# An Antibody on the Edge Strands of a Head-Tail Adaptor

One glutamate gathers much of this binding site around itself. It lies in a strand of the target, and both chains of the antibody reach it: the heavy chain from one side, the light chain from the other. Around it sit two arginines and a lysine, all positively charged, and a few small, greasy strand residues.

The target is a head-tail adaptor protein from Sphingomonadales, of the kind that helps join the head of a phage to its tail. The binder is an antibody Fv, one heavy and one light variable domain. All structures here are computed, and so are the outcomes: each verdict on binding is a prediction that rests on how the modeled interface scores, not a measurement.

Target sequence: MKAGPRDDLITFQRYKQTENSFGEPEDADEPTAIGEAYAEVIYGKGSERREAAKESAKVPATFRVRANTLTRSIRTGDQIAFDGAVWDIESNVPLDRDGREITATRLS

Starting antibody, heavy then light: VH: EVQLVESGGGLVQPGRSLTLSCGASGFTFSDYAMHWVRQAPGKGLEWVSGIDEDSELIGYADSVKGRFIISRDNAKNSLYLHMRSLTAEDTALYYCAKNDGPFSISVTKLQYWGQGTLVTVSS VL: QSVLTQPPSVSAAPGQKVAISCSGSTSISSNVDVSWYQQFPGTAPKLLLYDNKPSSSGIPDRFSGSKSGTSATLGITGLQTGDEAVYFCSTYDFSQRQGLFGGGTKLTVL

Modelled complex:
Amino acid sequence: MKAGPRDDLITFQRYKQTENSFGEPEDADEPTAIGEAYAEVIYGKGSERREAAKESAKVPATFRVRANTLTRSIRTGDQIAFDGAVWDIESNVPLDRDGREITATRLS
Amino acid sequence: EVQLVESGGGLVQPGRSLTLSCGASGFTFSDYAMHWVRQAPGKGLEWVSGIDEDSELIGYADSVKGRFIISRDNAKNSLYLHMRSLTAEDTALYYCAKNDGPFSISVTKLQYWGQGTLVTVSS
Amino acid sequence: QSVLTQPPSVSAAPGQKVAISCSGSTSISSNVDVSWYQQFPGTAPKLLLYDNKPSSSGIPDRFSGSKSGTSATLGITGLQTGDEAVYFCSTYDFSQRQGLFGGGTKLTVL
């Protein structure tokens, strides 16, 4: 019955570079969705922090996804859209032989 | 060199089933999402279905949902489209296409296409 | 299901420029990429642009793309008779997990 622990669909997004009125590079005003993955979402030590910050504040989580071309390409500066919120990605490291472990923080 | 070769098309009666195949070579098949796109004679392109590398993310166009099943066999470098309950509106040239971007089942970068296999649904 | 709208045809003289629009209110928002495909009669579609940039070094730089609001535009300058083809825009609807193609625009160079 189980598809494994990766039961939540997440969307990765990235701010693309544009030019300002002076021809200098700057990030776009809105991010672009760059792909999807099923993830296991693991909330970290945020339970005590959430209580202190009233649950709408910065919430750390770990997203475990299968390794593929998309998930290996995810870097700091990228974001996850999940659970009605946007999460800033802090790290992306190997998990076993076929996964990625991505840490992120919800900034409400 | 990337090659995609579709097969399995033909003339079938309405209500019948047909399975299309796409043999892939020249790349590591298991690293890429794959898609079926069709084109009715004299008409535009219609995305039919897509499948990611691991068969975890699968999408279908509304016109085929519940009737078509996409699958892949990474050991055989093969993509399949199992079509059931065919109607005349399914008559089209069916292309196999390789996603060549970082997106799992996105159609934003279908760099390589096969020649297509023709399916004709007629009485 | 989301819809991408393109004009059915456009025309211009050799050497001129043309713009082909692609509209879709929610499916072309700033948060989703748009791609453009060229198709000559009897052949498979060819990817021209993704992310407003040429898909490969073989695509002339006179093909360009832009995206603003809910619209995307394929621009072609220095038109040649060999540019006569059907042009399709394409995007992905993440909410439905569906690819989308516009209806196609036939370019005639006269």
């Amino acid at each position: 019955m189980k598809a494994g622990p990766r039961d939540d669909l997440i969307t990765f997004q990235r701010y693309k570079q544009t030019e300002n009125s002076f021809g200098e590079p700057e990030d776009a005003d809105e991010p672009t969705a760059i792909g999807e993955a099923y993830a296991e979402v693991i909330y970290g030590k945020g339970s005590e922090r959430r209580e202190a910050a009233k649950e709408s504040a910065k919430v750390p989580a770990t997203f475990r996804v299968r390794a593929n071309t998309l998930t290996r390409s995810i870097r700091t500066g990228d974001q996850i859209a999940f659970d009605g919120a946007v999460w800033d990605i802090e790290s992306n490291v190997p998990l076993d032989r076929d996964g990625r472990e991505i840490t992120a923080t919800r900034l409400s | 060199e990337v090659q995609l070769v579709e097969s399995g098309g033909g003339l079938v009666q309405p209500g019948r089933s047909l399975t299309l195949s796409c043999g892939a070579s020249g790349f590591t098949f298991s690293d890429y999402a794959m898609h079926w796109v069709r084109q009715a004679p004299g008409k535009g392109l219609e995305w039919v279905s897509g499948i990611d590398e691991d068969s975890e993310l699968i999408g279908y166009a509304d016109s085929v949902k519940g009737r078509f099943i996409i699958s892949r066999d990474n050991a055989k470098n093969s993509l399949y489209l199992h079509m059931r309950s065919l109607t005349a509106e399914d008559t089209a040239l069916y292309y196999c296409a390789k996603n060549d971007g970082p997106f799992s089942i996105s159609v934003t970068k279908l760099q390589y296409w096969g020649q297509g296999t023709l399916v004709t649904v007629s009485s | 299901q989301s819809v991408l709208t393109q004009p059915p045809s456009v025309s211009a003289a050799p050497g001129q420029k043309v713009a082909i629009s692609c509209s879709g209110s929610t499916s072309i928002s700033s948060n989703v990429d748009v791609s453009w495909y060229q198709q000559f009669p009897g052949t498979a579609p060819k990817l021209l642009l993704y992310d407003n940039k040429p898909s490969s070094s073989g695509i002339p730089d006179r093909f360009s793309g832009s995206k603003s609001g809910t619209s995307a535009t394929l621009g072609i300058t220095g038109l040649q008779t060999g540019d006569e083809a059907v042009y399709f825009c394409s995007t992905y609807d993440f909410s439905q997990r569906q690819g989308l193609f516009g209806g196609g625009t036939k370019l005639t160079v006269l």

Residues are numbered sequentially along each chain, not by an antibody scheme. The central glutamate is target E36. In the starting model, heavy L57 and light F94 and R97 lie against it, while heavy S104 and light Y92 hydrogen-bond to it. Target R6 pairs with heavy E56, target R66 with heavy D54, and target K16 with light D33 and D51. Each step below alters the parent sequence, meaning the best-ranked design up to that point.

## The CDR-L1 loop and the charged contacts

Step 1 is a single change in CDR-L1, light S30L, and it ranks about level with the parent sequence, which stays in place. S30 only grazes target E30, P31 and T32, and the leucine that replaces it settles against nothing on the target. Trading one marginal contact for none probably costs little, which fits the flat result.

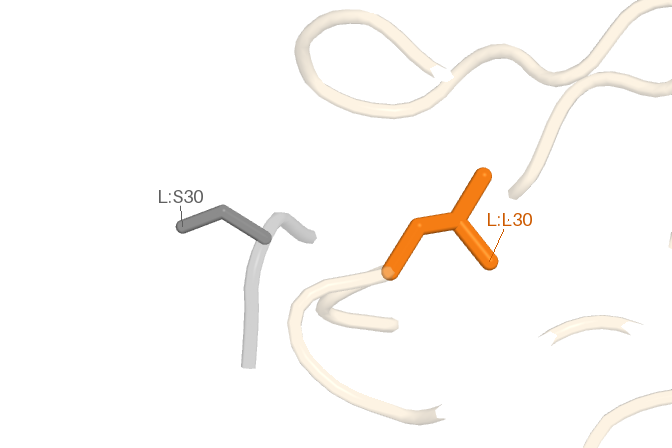
Light S30L, with the old side chain in gray and the new one in orange; target residues are blue in these close-ups, but none is near enough to be drawn here. Only one of the repeated predictions is pictured each time, with dashes for its possible hydrogen bonds; the text goes by what most predictions agree on, which may be fewer bonds.

Step 2 combines three changes: heavy E56V in CDR-H2, light D33Q in CDR-L1 and light Y92S in CDR-L3. The trio ranks far lower, so the parent sequence is kept. Before the changes, E56 forms a salt bridge with target R6, D33 forms one with target K16, and Y92 hydrogen-bonds to target E36. The model gives no trustworthy placement for the new side chains. Valine and glutamine carry no charge, so neither salt bridge can survive, a likely part of the loss. How the blame divides among the three cannot be told.

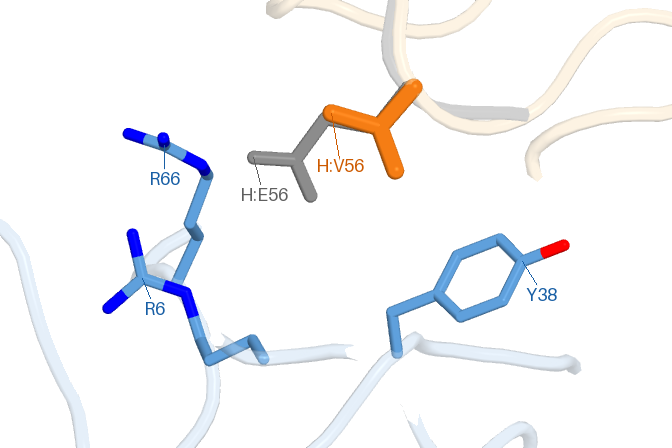
Heavy E56V beside target residues R6, Y38 and R66.

Step 3 returns to CDR-L1 with one change, light N31Y. It ranks higher and becomes the new parent sequence. N31 meets target A33 through a hydrogen bond between the two backbones. Y31 keeps that bond, adds a hydrogen bond to target Q13, and lies against Q13, T32 and A33. The larger aromatic side chain likely helps by covering surface that asparagine leaves open.

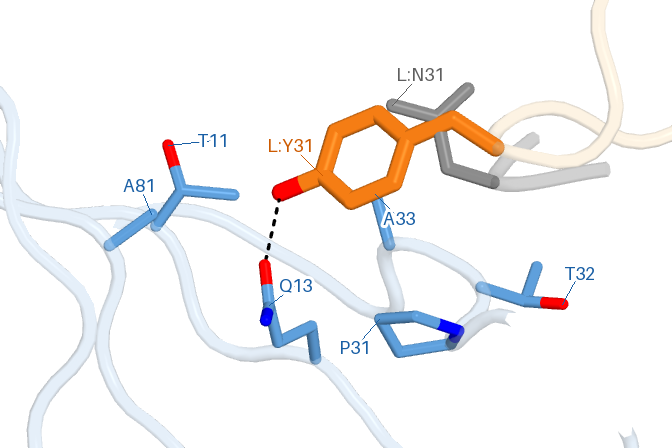
Light N31Y beside target residues T11, Q13, P31, T32, A33 and A81.

## Both chains around R66 and E36

Step 4 makes three changes at once: heavy D54G in CDR-H2, with light Y92R and R97Y in CDR-L3. Predicted affinity is far lower, and the parent sequence does not move. D54 lies against target R66, forms a salt bridge with it and hydrogen-bonds to target N68. In this parent model Y92 has no lasting contact, and R97 makes only slight ones with target L9, E36 and Y38. The new residues cannot be placed reliably. Glycine has no side chain with which to answer R66, which may contribute, but the three changes are not separated.

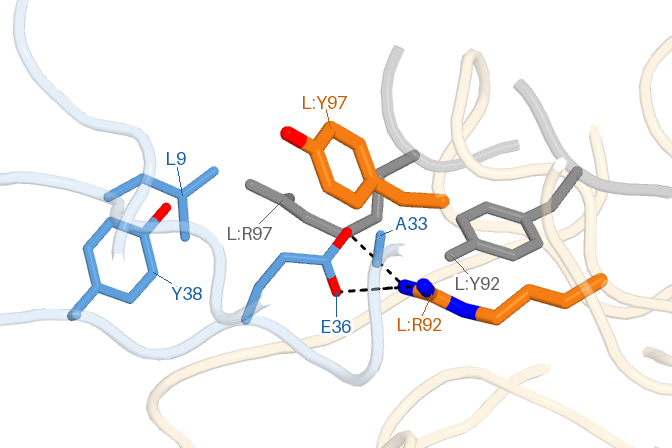
Light R97Y and Y92R beside target residues L9, A33, E36 and Y38.

Step 5 also joins three changes: heavy D54V and E56D in CDR-H2, and light F94Y in CDR-L3. Together they bring a predicted gain, and all three are carried forward. V54 still rests against target R66 but gives up the salt bridge and the hydrogen bond to N68. D56 retains the salt bridge with target R6 and the contact with R66. Y94 touches T11, A33, G35 and E36, where F94 touches only A33 and E36. Nearby, heavy E53 gains a hydrogen bond to the backbone of target T69. The wider contacts may outweigh the lost charge pair, though no single change can claim the gain.

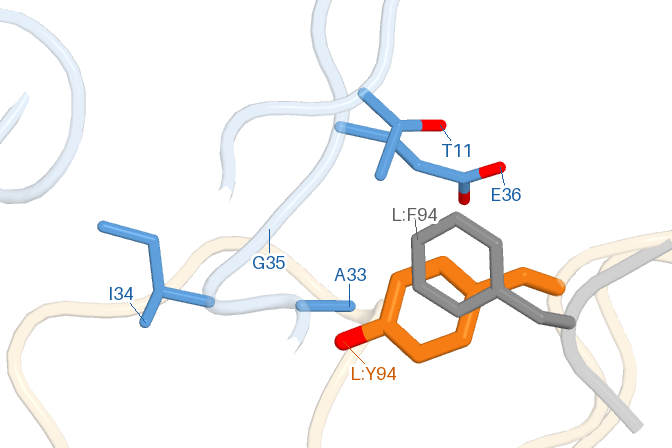
Light F94Y beside target residues T11, A33, I34, G35 and E36.

Step 6 tries heavy D56E in CDR-H2, heavy S106Y in CDR-H3 and light D51W in CDR-L2. The set ranks far lower, and the parent sequence remains. Here D56 pairs with target R6 and touches R66, S106 sits against target G35 and E36 and hydrogen-bonds to the backbone of E36, and D51 forms a salt bridge with target K16. None of the replacements has a dependable modeled position. Tryptophan is uncharged and cannot keep the salt bridge to K16, a plausible part of the loss, but the contribution of each change stays unknown.

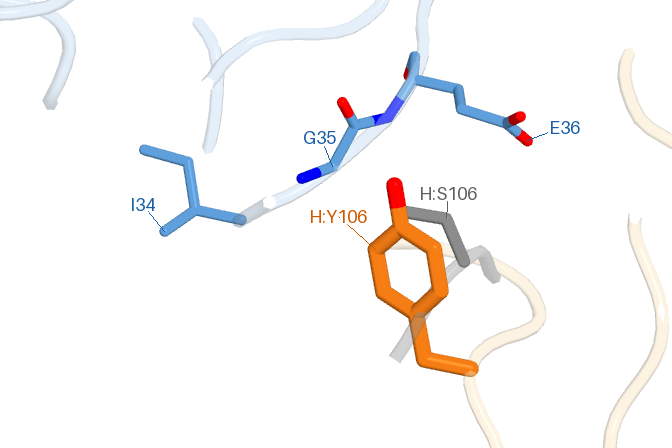
Heavy S106Y beside target residues I34, G35 and E36.

## CDR-H2 over R6 and T69, with CDR-L1 opposite

Step 7 is heavy E53L alone, in CDR-H2, and it ranks far lower than the parent sequence, which is kept. E53 lies against target N68 and hydrogen-bonds to both the side chain and the backbone of target T69. L53 keeps the contact with N68 but loses both bonds, since a leucine side chain cannot hydrogen-bond; that is the likeliest cause. Heavy D56 also loses its contact with R66, while the backbone of light S30 gains a hydrogen bond to target T32.

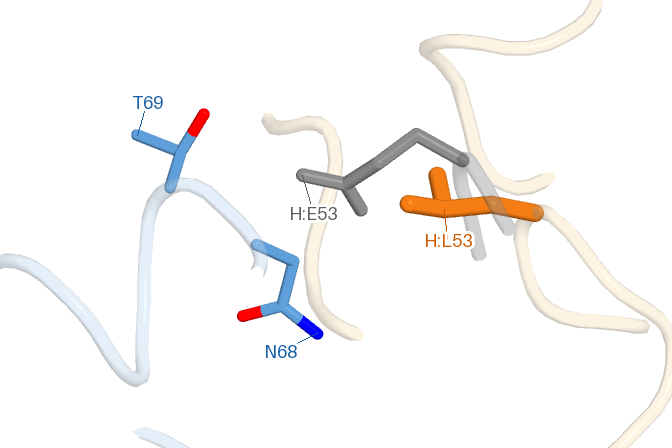
Heavy E53L beside target residues N68 and T69.

Step 8 is heavy D56Q, again in CDR-H2, and it brings a predicted loss, so D56 stays. The aspartate forms a salt bridge with target R6 and touches R66. Glutamine instead hydrogen-bonds to the backbone of R6 and lies against target Y38. Elsewhere, heavy E53 loses both its bonds to T69, and light Y94 loses contact with G35. Heavy P102 and S104 gain contacts with L70 and E36, and the S30 backbone again bonds to T32. An uncharged side chain probably makes a poorer partner for an arginine.

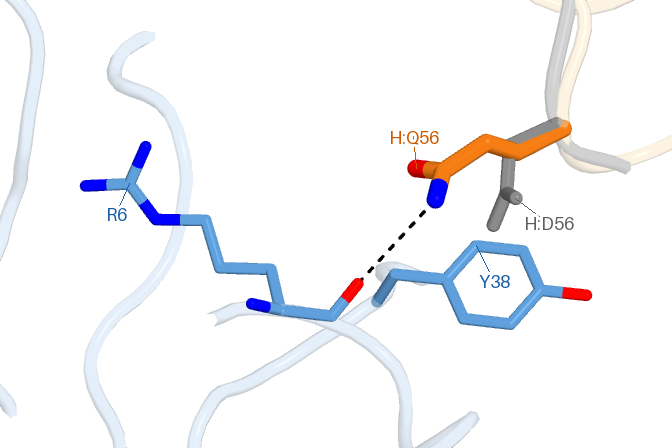
Heavy D56Q beside target residues R6 and Y38.

Step 9 is light Y31N, which puts the original asparagine back in CDR-L1. It ranks lower, and Y31 is retained. The backbone pairing with target A33 persists, but the hydrogen bond to Q13 and the contacts with Q13, T32 and A33 disappear. This mirrors step 3, now with other residues changed around it, and again suggests that the aromatic surface matters.

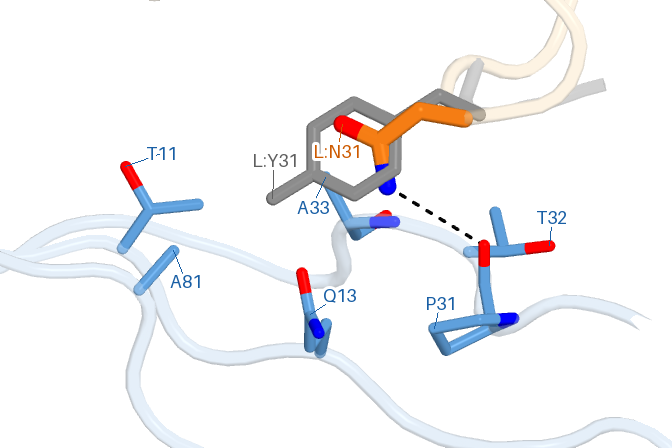
Light Y31N beside target residues T11, Q13, P31, T32, A33 and A81.

Step 10 is heavy E53D in CDR-H2, and predicted affinity is higher; D53 enters the parent sequence. Aspartate has the same negative charge on a shorter side chain. It keeps every contact listed for E53: N68, and the side chain and backbone of T69. The contacts therefore do not explain the gain.

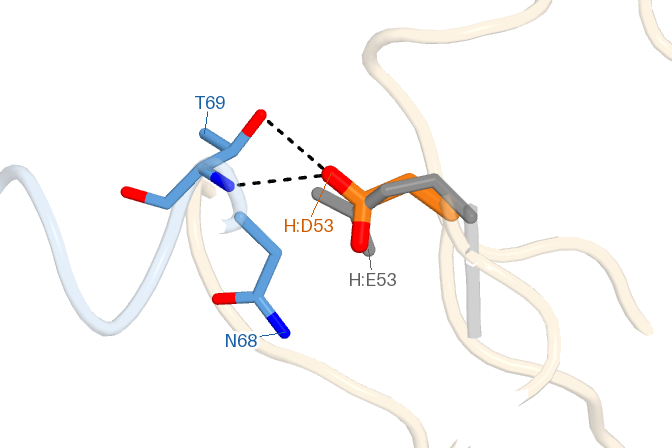
Heavy E53D beside target residues N68 and T69.

## CDR-H1 and the middle of CDR-H2

Step 11 is heavy Y32A in CDR-H1, and it makes no real difference to the ranking, so the parent sequence stands. Neither the tyrosine nor the alanine has a lasting contact with the target, which fits the level result. Heavy D52 does pick up a hydrogen bond to target N68, with no visible benefit.

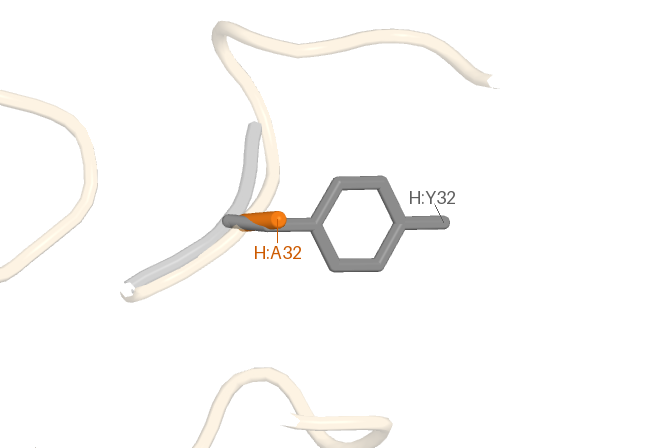
Heavy Y32A, with no target residue near enough to be drawn.

Step 12 is heavy V54A in CDR-H2, and it ranks lower; V54 is kept. The valine touches target R66 and N68, while the smaller alanine reaches only R66. Around it, heavy D53 loses its contact with N68 and its bond to the T69 backbone, and the backbone of heavy D31 loses a hydrogen bond to T69. Light S30 gains contacts with E30 and T32. Alanine's smaller size probably leaves this patch less well filled.

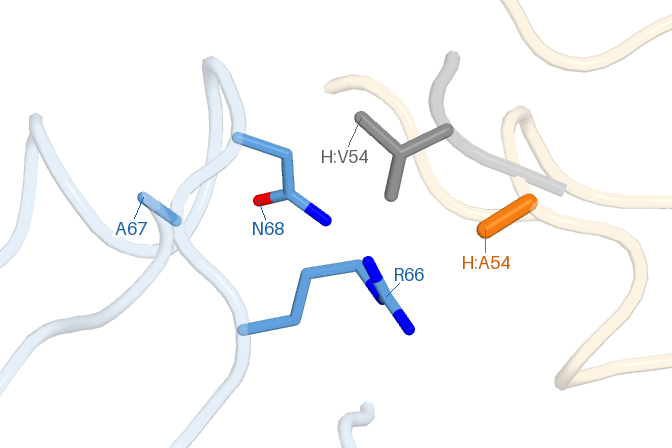
Heavy V54A beside target residues R66, A67 and N68.

## The CDR-H3 loop near L70

Step 13 is heavy F103Y in CDR-H3, and it ranks about the same, leaving the parent sequence unchanged. F103 rests against target L70; Y103 does so too and also touches T69. Both are aromatic and of similar size, which may be why little shifts.

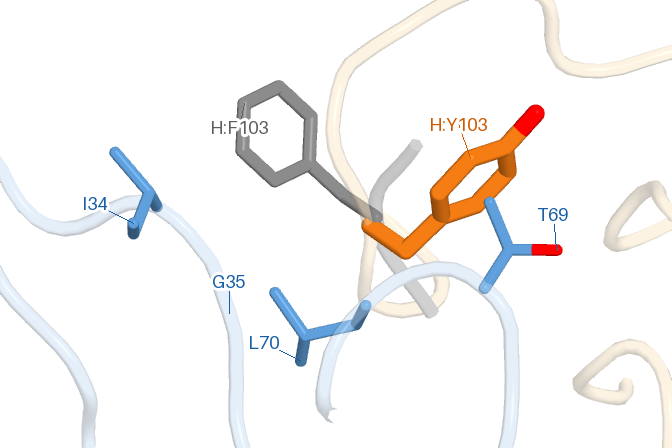
Heavy F103Y beside target residues I34, G35, T69 and L70.

Step 14 is heavy S104G, next door in CDR-H3, and the ranking again stays level, so S104 remains. The serine makes slight contact with target E36 and L70, the glycine with L70 alone. F103 loses its contact with L70 as well, yet the prediction hardly responds. Such weak contacts may simply contribute little.

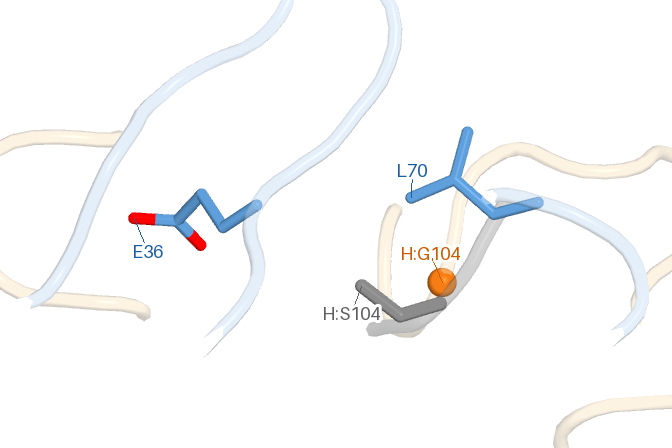
Heavy S104G beside target residues E36 and L70.

## The complete interface

The best-ranked design is the parent sequence left after step 10. It carries heavy E53D, D54V and E56D with light N31Y and F94Y, and it ranks far higher than the starting antibody.

Final antibody, heavy then light: VH: EVQLVESGGGLVQPGRSLTLSCGASGFTFSDYAMHWVRQAPGKGLEWVSGIDDVSDLIGYADSVKGRFIISRDNAKNSLYLHMRSLTAEDTALYYCAKNDGPFSISVTKLQYWGQGTLVTVSS VL: QSVLTQPPSVSAAPGQKVAISCSGSTSISSYVDVSWYQQFPGTAPKLLLYDNKPSSSGIPDRFSGSKSGTSATLGITGLQTGDEAVYFCSTYDYSQRQGLFGGGTKLTVL

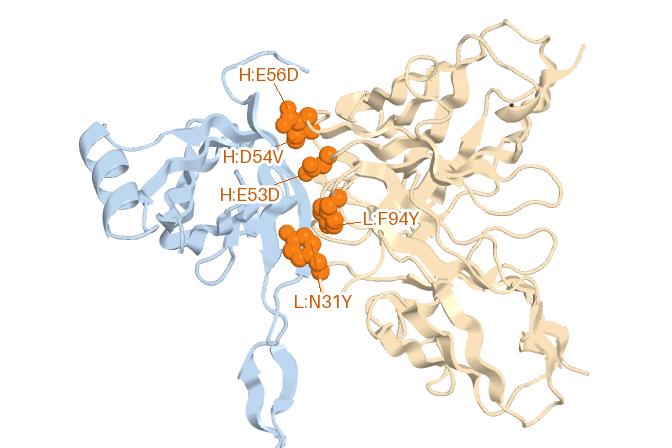
The whole final complex, with the target in pale blue, the antibody in pale orange, and the side chains that differ from the start as orange spheres.

## What this target wants from a binder

The predictions favor negative charge opposite the target's basic residues. Heavy 56 should be acidic to meet R6: glutamine alone ranks lower there, though aspartate and glutamate were never compared in isolation. Light D33 and D51 both face K16 and are best left acidic, a more tentative lesson because each was changed only in company.

Heavy 53 wants a short acid that can hydrogen-bond to T69. Aspartate ranks above glutamate, and leucine falls far behind. Heavy 54 favors valine over alanine beside R66 and N68; its advantage over the original aspartate was seen only within a group.

On the light chain, position 31 wants tyrosine against Q13, T32 and A33, the lesson tested most directly, in both directions. Position 94 suits an aromatic residue over A33 and E36, with tyrosine's edge over phenylalanine unproven. Light Y92 and R97 and heavy S106, all near E36, are safest unchanged, since each was replaced only within groups that ranked far lower.

Light 30 and heavy 32, 103 and 104 tolerate the single changes tried, so they offer room for variation but little predicted gain so far. Above all, the predictions advise against removing charge opposite R6 or K16, putting a greasy side chain at heavy 53, or shrinking the side chains at heavy 54 and light 31.